Q: The target is the Ecp2 effector protein domain-containing protein from Hypsizygus marmoreus: MKLFTTILLSLSTLVLNVQGSAVSPSPLPSFVSVENVSREFNGNATSVNKRAGTEIVTCYNAGTRVDRGPSTSSIDDFCNRFKGQTLSNGQNVANRYDWGTFTILVSAEAINGCSFTIDGNCNRLLRKPVDECNTRGENGKQGGFVRDLCGQWRYDPGSNGSDY

The starting design is a 90-residue minibinder: NKKMSEEEIEELIESLVEYVKEYKKALEAEDPKPNLKKADEAMKAAQEIAKEYLSEEEQNAIMEILEEALENGKEDLLYEELKEFLEEIQ

Folding the sequences together gives this model.
């Protein structure tokens, strides 16, 4: 009696779990995994206010081409994960986003002897190479970086760890 | 409390002025990479002096002076502004 009841409950649970798991797919594409590839942290407290008029975008003209959607999704996740972190000169935070057939590297680095806190400008800065580079369409993005006086913000599509 | 010599002050200022000149060329260039390389070399020279004598707060203040000069088109006044700042904090 207990053996038959246990088997029926187990089969019903397994069947319900399998059948119930197909309710709805994610409405947006998502990356498969993320790897933190940051360099060593050397925290100092002082920050410099950033100004838009000193930002310089450099575009990559070779390497893996990806769509805008995965690019902005990776940037959004990166900025959310590192918001509030202060970087001192030479410190770098970086994530590599695995999308199956390609990767997207996203990073922020403090330069020029100063420091800054990753804030709401993270999304704006990292979107500059997305939207200002490879502009023959919305897709076919090969990446780039933006530099201001205290920071360098890099977005780099790659293939299986190949990051130009 | 270390103090910079007049020669070190002059070298620091000249390196920072050179950085701003090359950075401004990079802002205006179709391909900024050559000018960014030159700017980086100038900043590296400035950093060799600044890290010996200046706190991170003072280095951040210098970067704000450079940024204001670039944003307001006052690169020609930068030398005197840096000199006044460095003499004030010595």
């Amino acid at each position: 009696m207990k053996l038959f009841t246990t088997i029926l409950l187990s089969l019903s649970t397994l069947v319900l779990n399998v059948q119930g798991s197909a309710v709805s797919p994610s409405p947006l594409p998502s990356f498969v995994s993320v790897e933190n590839v940051s360099r060593e942290f050397n925290g100092n407290a002082t920050s410099v206010n950033k100004r838009a008029g000193t930002e310089i975008v450099t575009c990559y003209n070779a390497g893996t081409r990806v769509d805008r959607g995965p690019s902005t999704s990776s940037i959004d996740d990166f900025c959310n994960r590192f918001k509030g972190q202060t970087l001192s000169n030479g410190q770098n935070v970086a994530n590599r986003y695995d999308w199956g057939t390609f990767t997207i590297l996203v990073s922020a680095e403090a330069i020029n002897g100063c420091s800054f806190t990753i804030d709401g400008n993270c999304n704006r800065l990292l979107r500059k190479p997305v939207d200002e580079c490879n502009t023959r369409g919305e897709n076919g993005k090969q990446g780039g970086f933006v530099r201001d006086l205290c920071g360098q913000w890099r977005y780099d599509p790659g293939s299986n760890g190949s990051d130009y | 409390n270390k103090k910079m010599s007049e020669e070190e002050i002059e070298e620091l200022i000249e390196s920072l002025v050179e950085y701003v000149k090359e950075y401004k060329k990079a802002l205006e260039a179709e391909d900024p990479k050559p000018n960014l390389k030159k700017a980086d070399e100038a900043m590296k020279a400035a950093q060799e002096i600044a890290k010996e004598y200046l706190s991170e707060e003072e280095q951040n203040a210098i970067m704000e002076i450079l940024e204001e000069a670039l944003e307001n088109g006052k690169e020609d006044l930068l030398y005197e502004e840096l000199k006044e700042f460095l003499e004030e904090i010595q």

Every structure and binding outcome here is a computed prediction, not a measurement.

The first candidate is p.Gln47Leu. Gln47, on binder helix 2, rests against target Asn112 and hydrogen-bonds to its backbone. How should it rank against the starting design, our baseline?

A: Below it in predicted binding, with no reliable placement on the target. Leucine cannot make that hydrogen bond, which may explain the drop.

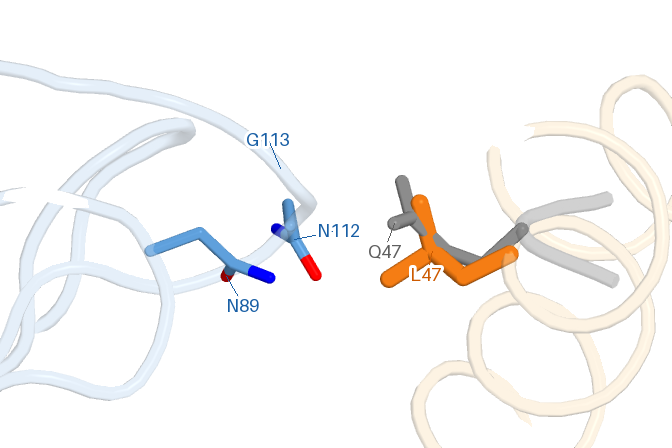
The p.Gln47Leu mutation near target Asn89, Asn112 and Gly113, with the old side chain gray, the new one orange and target residues blue. Throughout, dashed lines are the polar contacts of just the one model drawn; only those that persist from model to model count as bonds in the text.

Q: Binder Leu70, on helix 3, lies against target Thr54 and Leu149. How does p.Leu70Ile alter recognition?

A: Predicted recognition worsens, and the binding mode is uncertain. Isoleucine branches closer to the backbone and may fit less well in this setting.

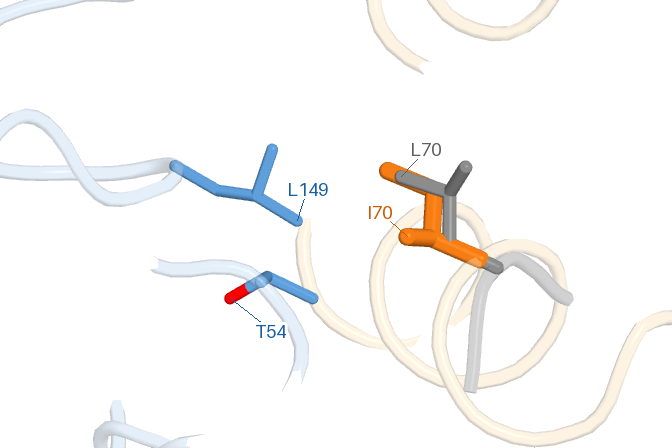
The p.Leu70Ile variant overlaid on the baseline pose, by target Thr54 and Leu149.

Q: Leu66, also on helix 3, only grazes target Leu149. Would p.Leu66Phe be a step backward?

A: Yes, predicted binding worsens, with no dependable pose. The ring might crowd the binder's own helices.

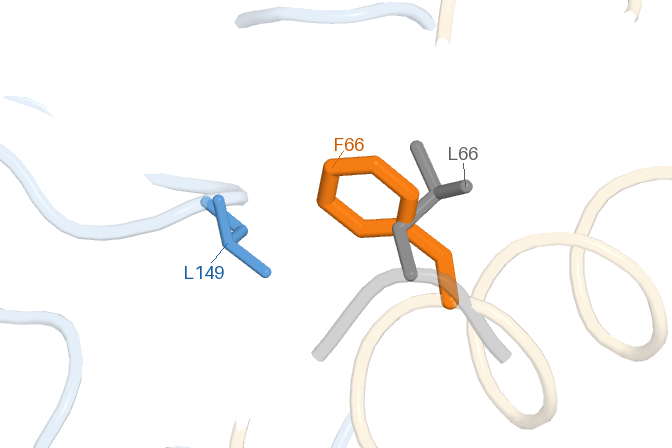
The p.Leu66Phe variant overlaid on the baseline pose, by target Leu149.

Q: Next, p.Ala26Phe comes with p.Glu68Asp. Binder Ala26 brushes target Ile56, and Glu68 forms a salt bridge with target Arg51. Stronger binder, weaker binder, or no change?

A: Weaker, by prediction, and without a clear pose. The ring may be too bulky or aspartate too short; their effects cannot be separated.

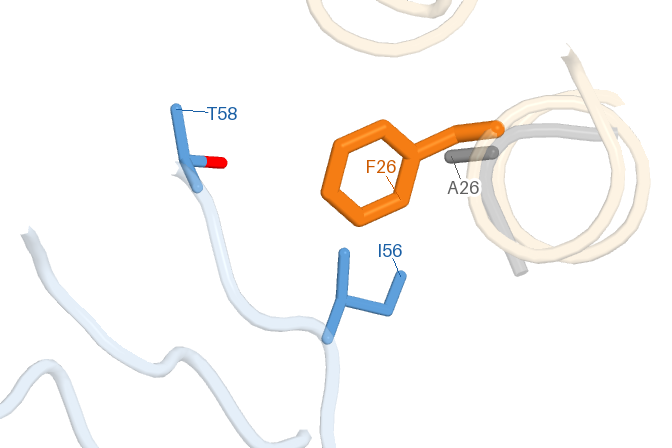
The p.Ala26Phe mutation overlaid on the baseline pose, by target Ile56 and Thr58.

Q: Glu56, on binder helix 3, touches target Asn44 and hydrogen-bonds to Ser115. Where does p.Glu56Trp rank?

A: Below the baseline in predicted binding, with its placement unresolved. A large aromatic probably suits these polar loops poorly.

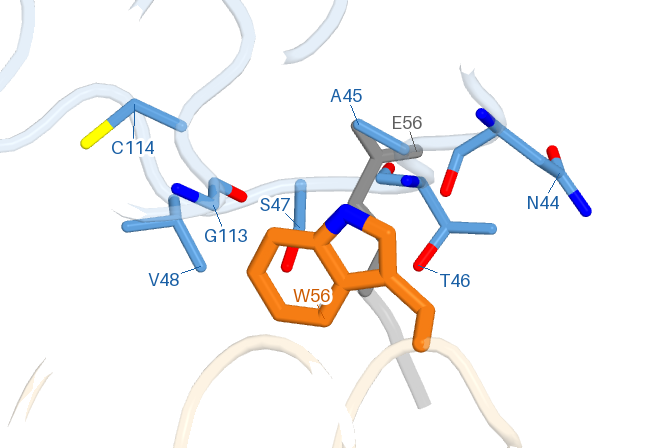
The p.Glu56Trp mutation near target Asn44 through Val48, Gly113 and Cys114.

Q: Lys33, on binder helix 2, leans on target Thr58. What does p.Lys33Leu do to recognition?

A: It worsens in the model, and no convincing pose emerges. That lone contact does little to explain why.

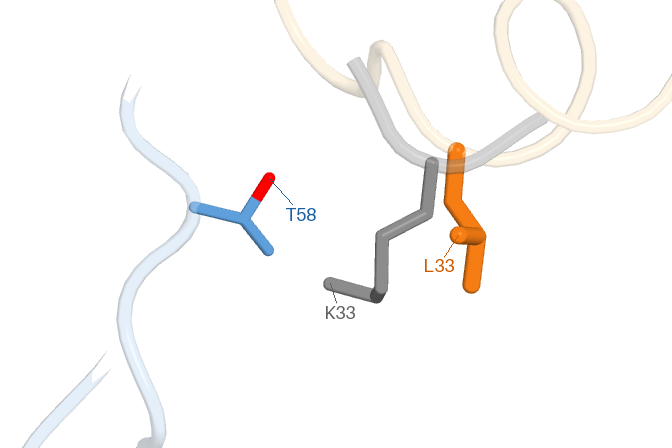
The p.Lys33Leu variant overlaid on the baseline pose, by target Thr58.

Q: Glu57, on helix 3, has no lasting target contact. Is p.Glu57Gln a setback?

A: No, predicted binding more or less stands still. Glutamine makes no steady contact either, so this charge seems unimportant. The baseline stays.

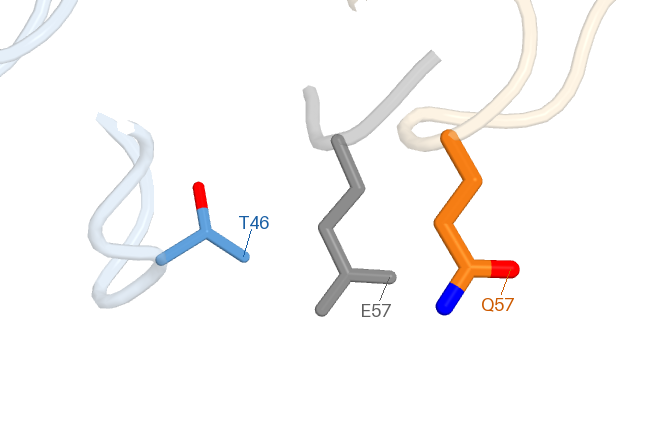
The p.Glu57Gln mutation near target Thr46.

Q: Tyr19, on binder helix 1, hydrogen-bonds to target Asn112 and touches Leu149. Is p.Tyr19Phe stronger, weaker or unchanged?

A: Much stronger in the prediction, and it becomes the baseline. Phe19 loses the hydrogen bond but keeps the Leu149 contact, while binder Glu56 and Asn60 gain contacts with target Ser115. The ring appears to be what counts; the hydroxyl may have cost more to bury than its bond repaid.

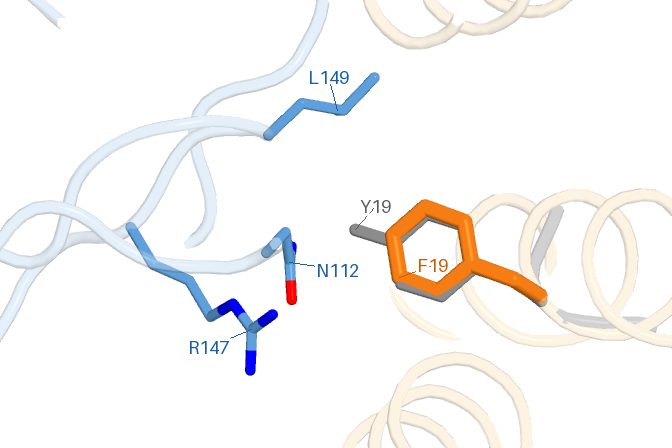
The p.Tyr19Phe mutation near target Asn112, Arg147 and Leu149.

Q: Now take p.Tyr23Lys with p.Glu64Ala. Binder Tyr23, on helix 1, hydrogen-bonds to the backbone of target Thr54 and nestles against Thr54, Ile56 and Leu149. Glu64 has no steady target contact. How does this candidate rank?

A: Far below the baseline in predicted binding, with no trustworthy pose. Replacing a ring with a charge on this hydrophobic patch is the likelier cause, though neither mutation is isolated.

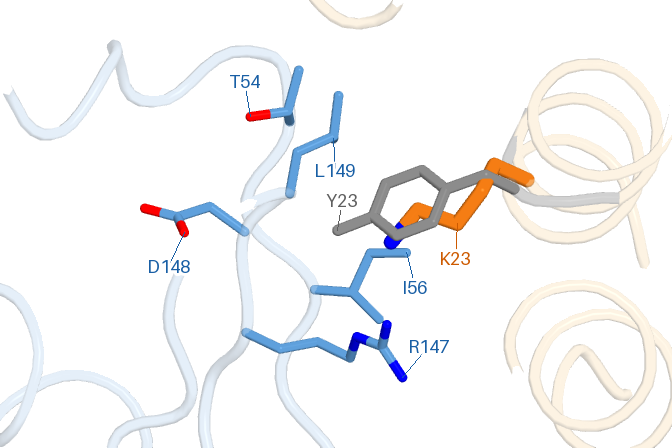
The p.Tyr23Lys mutation overlaid on the baseline pose, by target Thr54, Ile56 and Leu149.

Q: Another candidate pairs p.Tyr23Thr with p.Leu27Glu. Binder Leu27 shares target Thr54 and Ile56 with Tyr23. How does recognition change?

A: It is predicted to worsen. Thr23 only skims Ile56, while Glu27 keeps leucine's contacts and hydrogen-bonds to Thr54. The binder shifts, gaining contacts through helices 1 and 2 but losing helix 3 contacts with target Ser88 and Ser115. The missing ring, the added charge or both could be responsible.

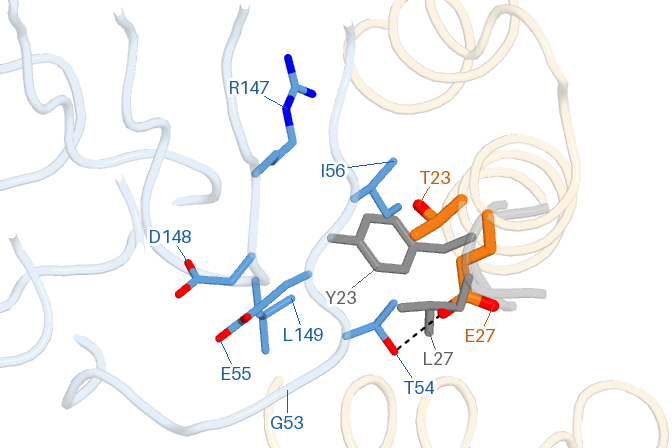
The p.Tyr23Thr and p.Leu27Glu mutations near target Thr54, Ile56 and Leu149.

Q: Would p.Tyr23Trp, at that same site, be a step backward?

A: Yes, modelled binding worsens. Trp23 keeps the backbone hydrogen bond and touches target Ile56, Arg147, Asp148 and Leu149, but no longer sits snugly on Thr54. Binder Leu36 also loses its contact with Arg147. The larger ring may disturb its neighbours' fit.

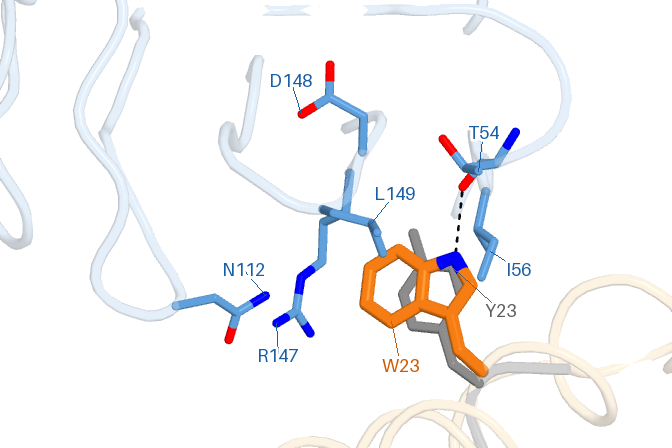
The p.Tyr23Trp mutation near target Thr54, Ile56 and Arg147 through Leu149.

Q: On the Phe19 baseline, Leu66 still just grazes target Leu149. Which bin does p.Leu66Phe belong in here: stronger, weaker or no change?

A: Much weaker, as predicted, again without a dependable pose. Two backgrounds now suggest there is little room for a ring.

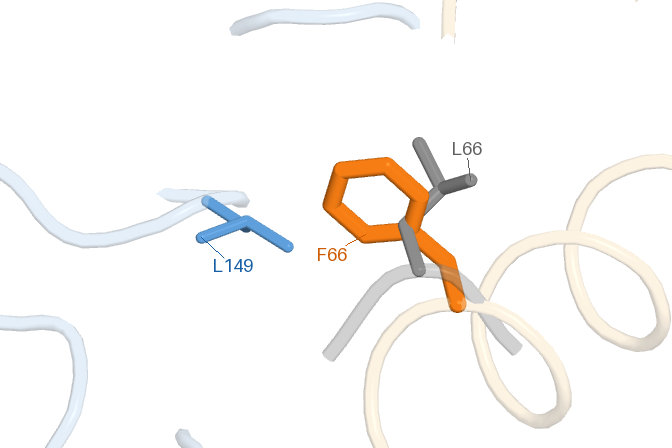
The p.Leu66Phe variant overlaid on the Phe19 baseline pose, by target Leu149.

Q: Leu36, on binder helix 2, contacts Ile56 and Arg147 in the target's strands. How should p.Leu36Asp rank?

A: Below the baseline in computed binding. Asp36 forms a salt bridge with Arg147 but loses Ile56. Binder Asp40 already offers that arginine a partner, so another charge probably cannot replace the hydrophobic contact.

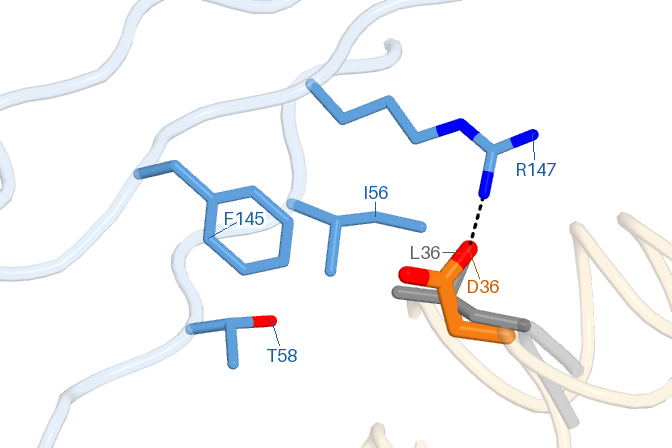
The p.Leu36Asp mutation near target Ile56, Phe145 and Arg147.

Q: Binder Phe19 rests on target Leu149. How does p.Phe19Gln affect recognition?

A: Predicted recognition worsens sharply, leaving the pose uncertain. Ranking phenylalanine, tyrosine and glutamine together suggests this position wants a nonpolar ring.

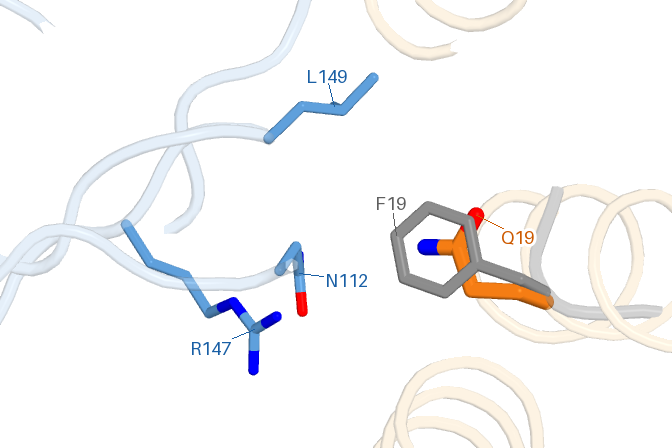
The p.Phe19Gln variant overlaid on the baseline pose, by target Asn112, Arg147 and Leu149.

Q: Consider p.Glu22Tyr with p.Leu70Ile. Binder Glu22, on helix 1, has no steady target contact, and Leu70 touches target Thr54 and Leu149. A step backward?

A: No, a predicted step forward, and both mutations enter the baseline. Tyr22 makes no steady target contact, Ile70 keeps leucine's partners, and binder Glu71 gains a hydrogen bond to the backbone of target Gly53. Since p.Leu70Ile alone hurt the starting design, its effect may depend on Phe19 or Tyr22, or Tyr22 may outweigh it. The contacts do not settle this.

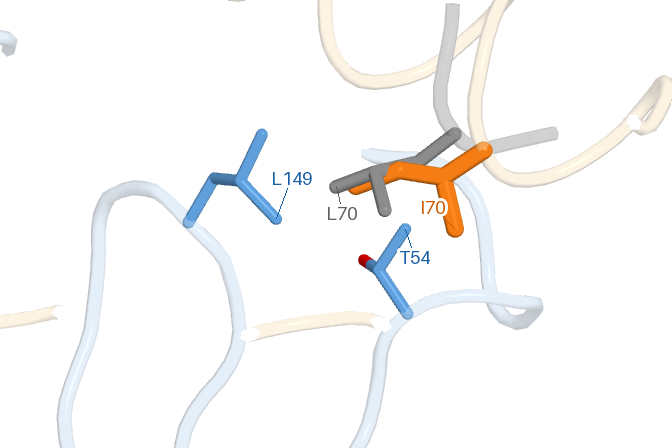
The p.Leu70Ile mutation near target Thr54 and Leu149.

Q: Met43, on binder helix 2, lies against target Asn112. Is p.Met43Thr stronger, weaker or the same?

A: Far weaker in the model, with no reliable placement. Threonine is probably too short to reach that loop, and it favors helices less.

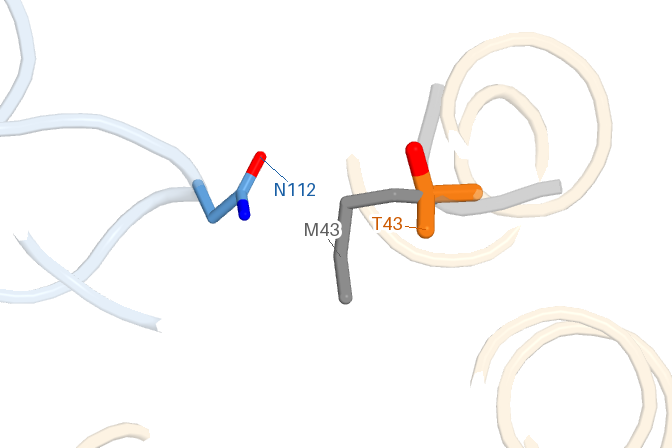
The p.Met43Thr variant overlaid on the baseline pose, by target Asn112.

Q: Pro32, near the start of binder helix 2, touches target Ile56. Where does p.Pro32Leu rank?

A: Far below the baseline in predicted binding, and no clear pose forms. Proline may shape the helix's start, or leucine may be too large.

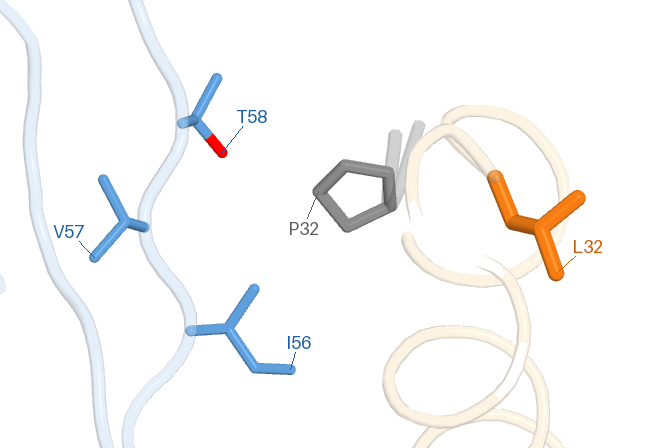
The p.Pro32Leu variant overlaid on the baseline pose, by target Ile56, Val57 and Thr58.

Q: Glu71, on binder helix 3, touches target Gly53 and hydrogen-bonds to its backbone. How does p.Glu71Ile alter recognition?

A: Predicted recognition improves, and the mutation is kept. Ile71 gives up that bond but settles against target Arg51 and Thr54, while binder Glu67 gains contact with Leu149. Extending the nonpolar surface beside Ile70 seems worth more than the bond.

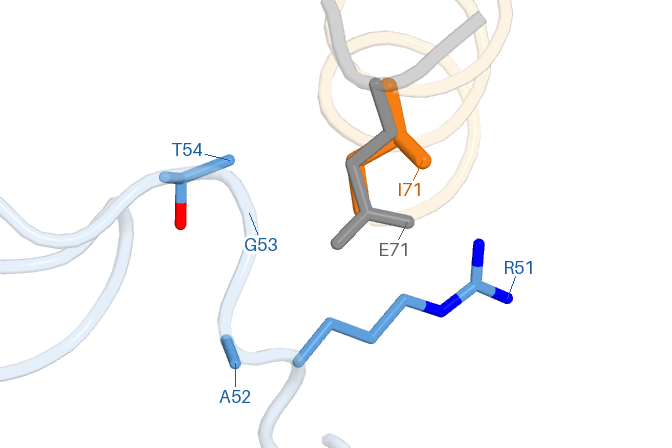
The p.Glu71Ile mutation near target Arg51 through Thr54.

Q: Which design is best overall?

A: That candidate, carrying p.Tyr19Phe, p.Glu22Tyr, p.Leu70Ile and p.Glu71Ile. Its predicted binding is far better than the start's, and its interface is modelled with confidence. Its sequence is: NKKMSEEEIEELIESLVEFVKYYKKALEAEDPKPNLKKADEAMKAAQEIAKEYLSEEEQNAIMEILEEAIINGKEDLLYEELKEFLEEIQ

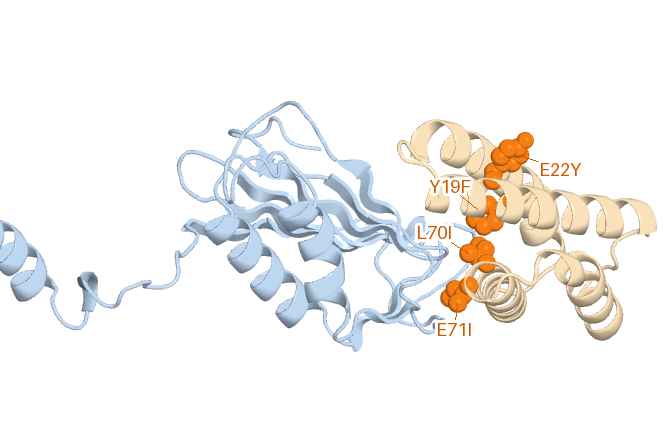
The final complex, with the target pale blue, the binder pale orange and the mutated side chains as orange spheres.

Q: What does this target want from a binder?

A: The predictions favor close-fitting, largely nonpolar cover over target Thr54, Ile56 and Leu149. On the binder, that means a nonpolar ring at 19, tyrosine at 23, compact proline at 32, and aliphatic side chains at 27, 36, 70 and 71, though Ile70 succeeds only alongside other mutations. Long side chains at Met43 and Gln47 meet target Asn112, with Gln47 bonding to its backbone.

The modelled interface also has binder Met63 against target Cys114, Leu149 and Cys150, Asn60 hydrogen-bonded to Thr46 and Ser115, and Asp40 and Glu68 paired with Arg147 and Arg51. None of those binder positions is varied alone.

The predictions argue against extra bulk at binder positions 23, 32, 56 and 66, shortening Met43, removing Lys33, and putting charged or small polar side chains on the hydrophobic patch. Here a good nonpolar fit often appears to outweigh an extra hydrogen bond or salt bridge.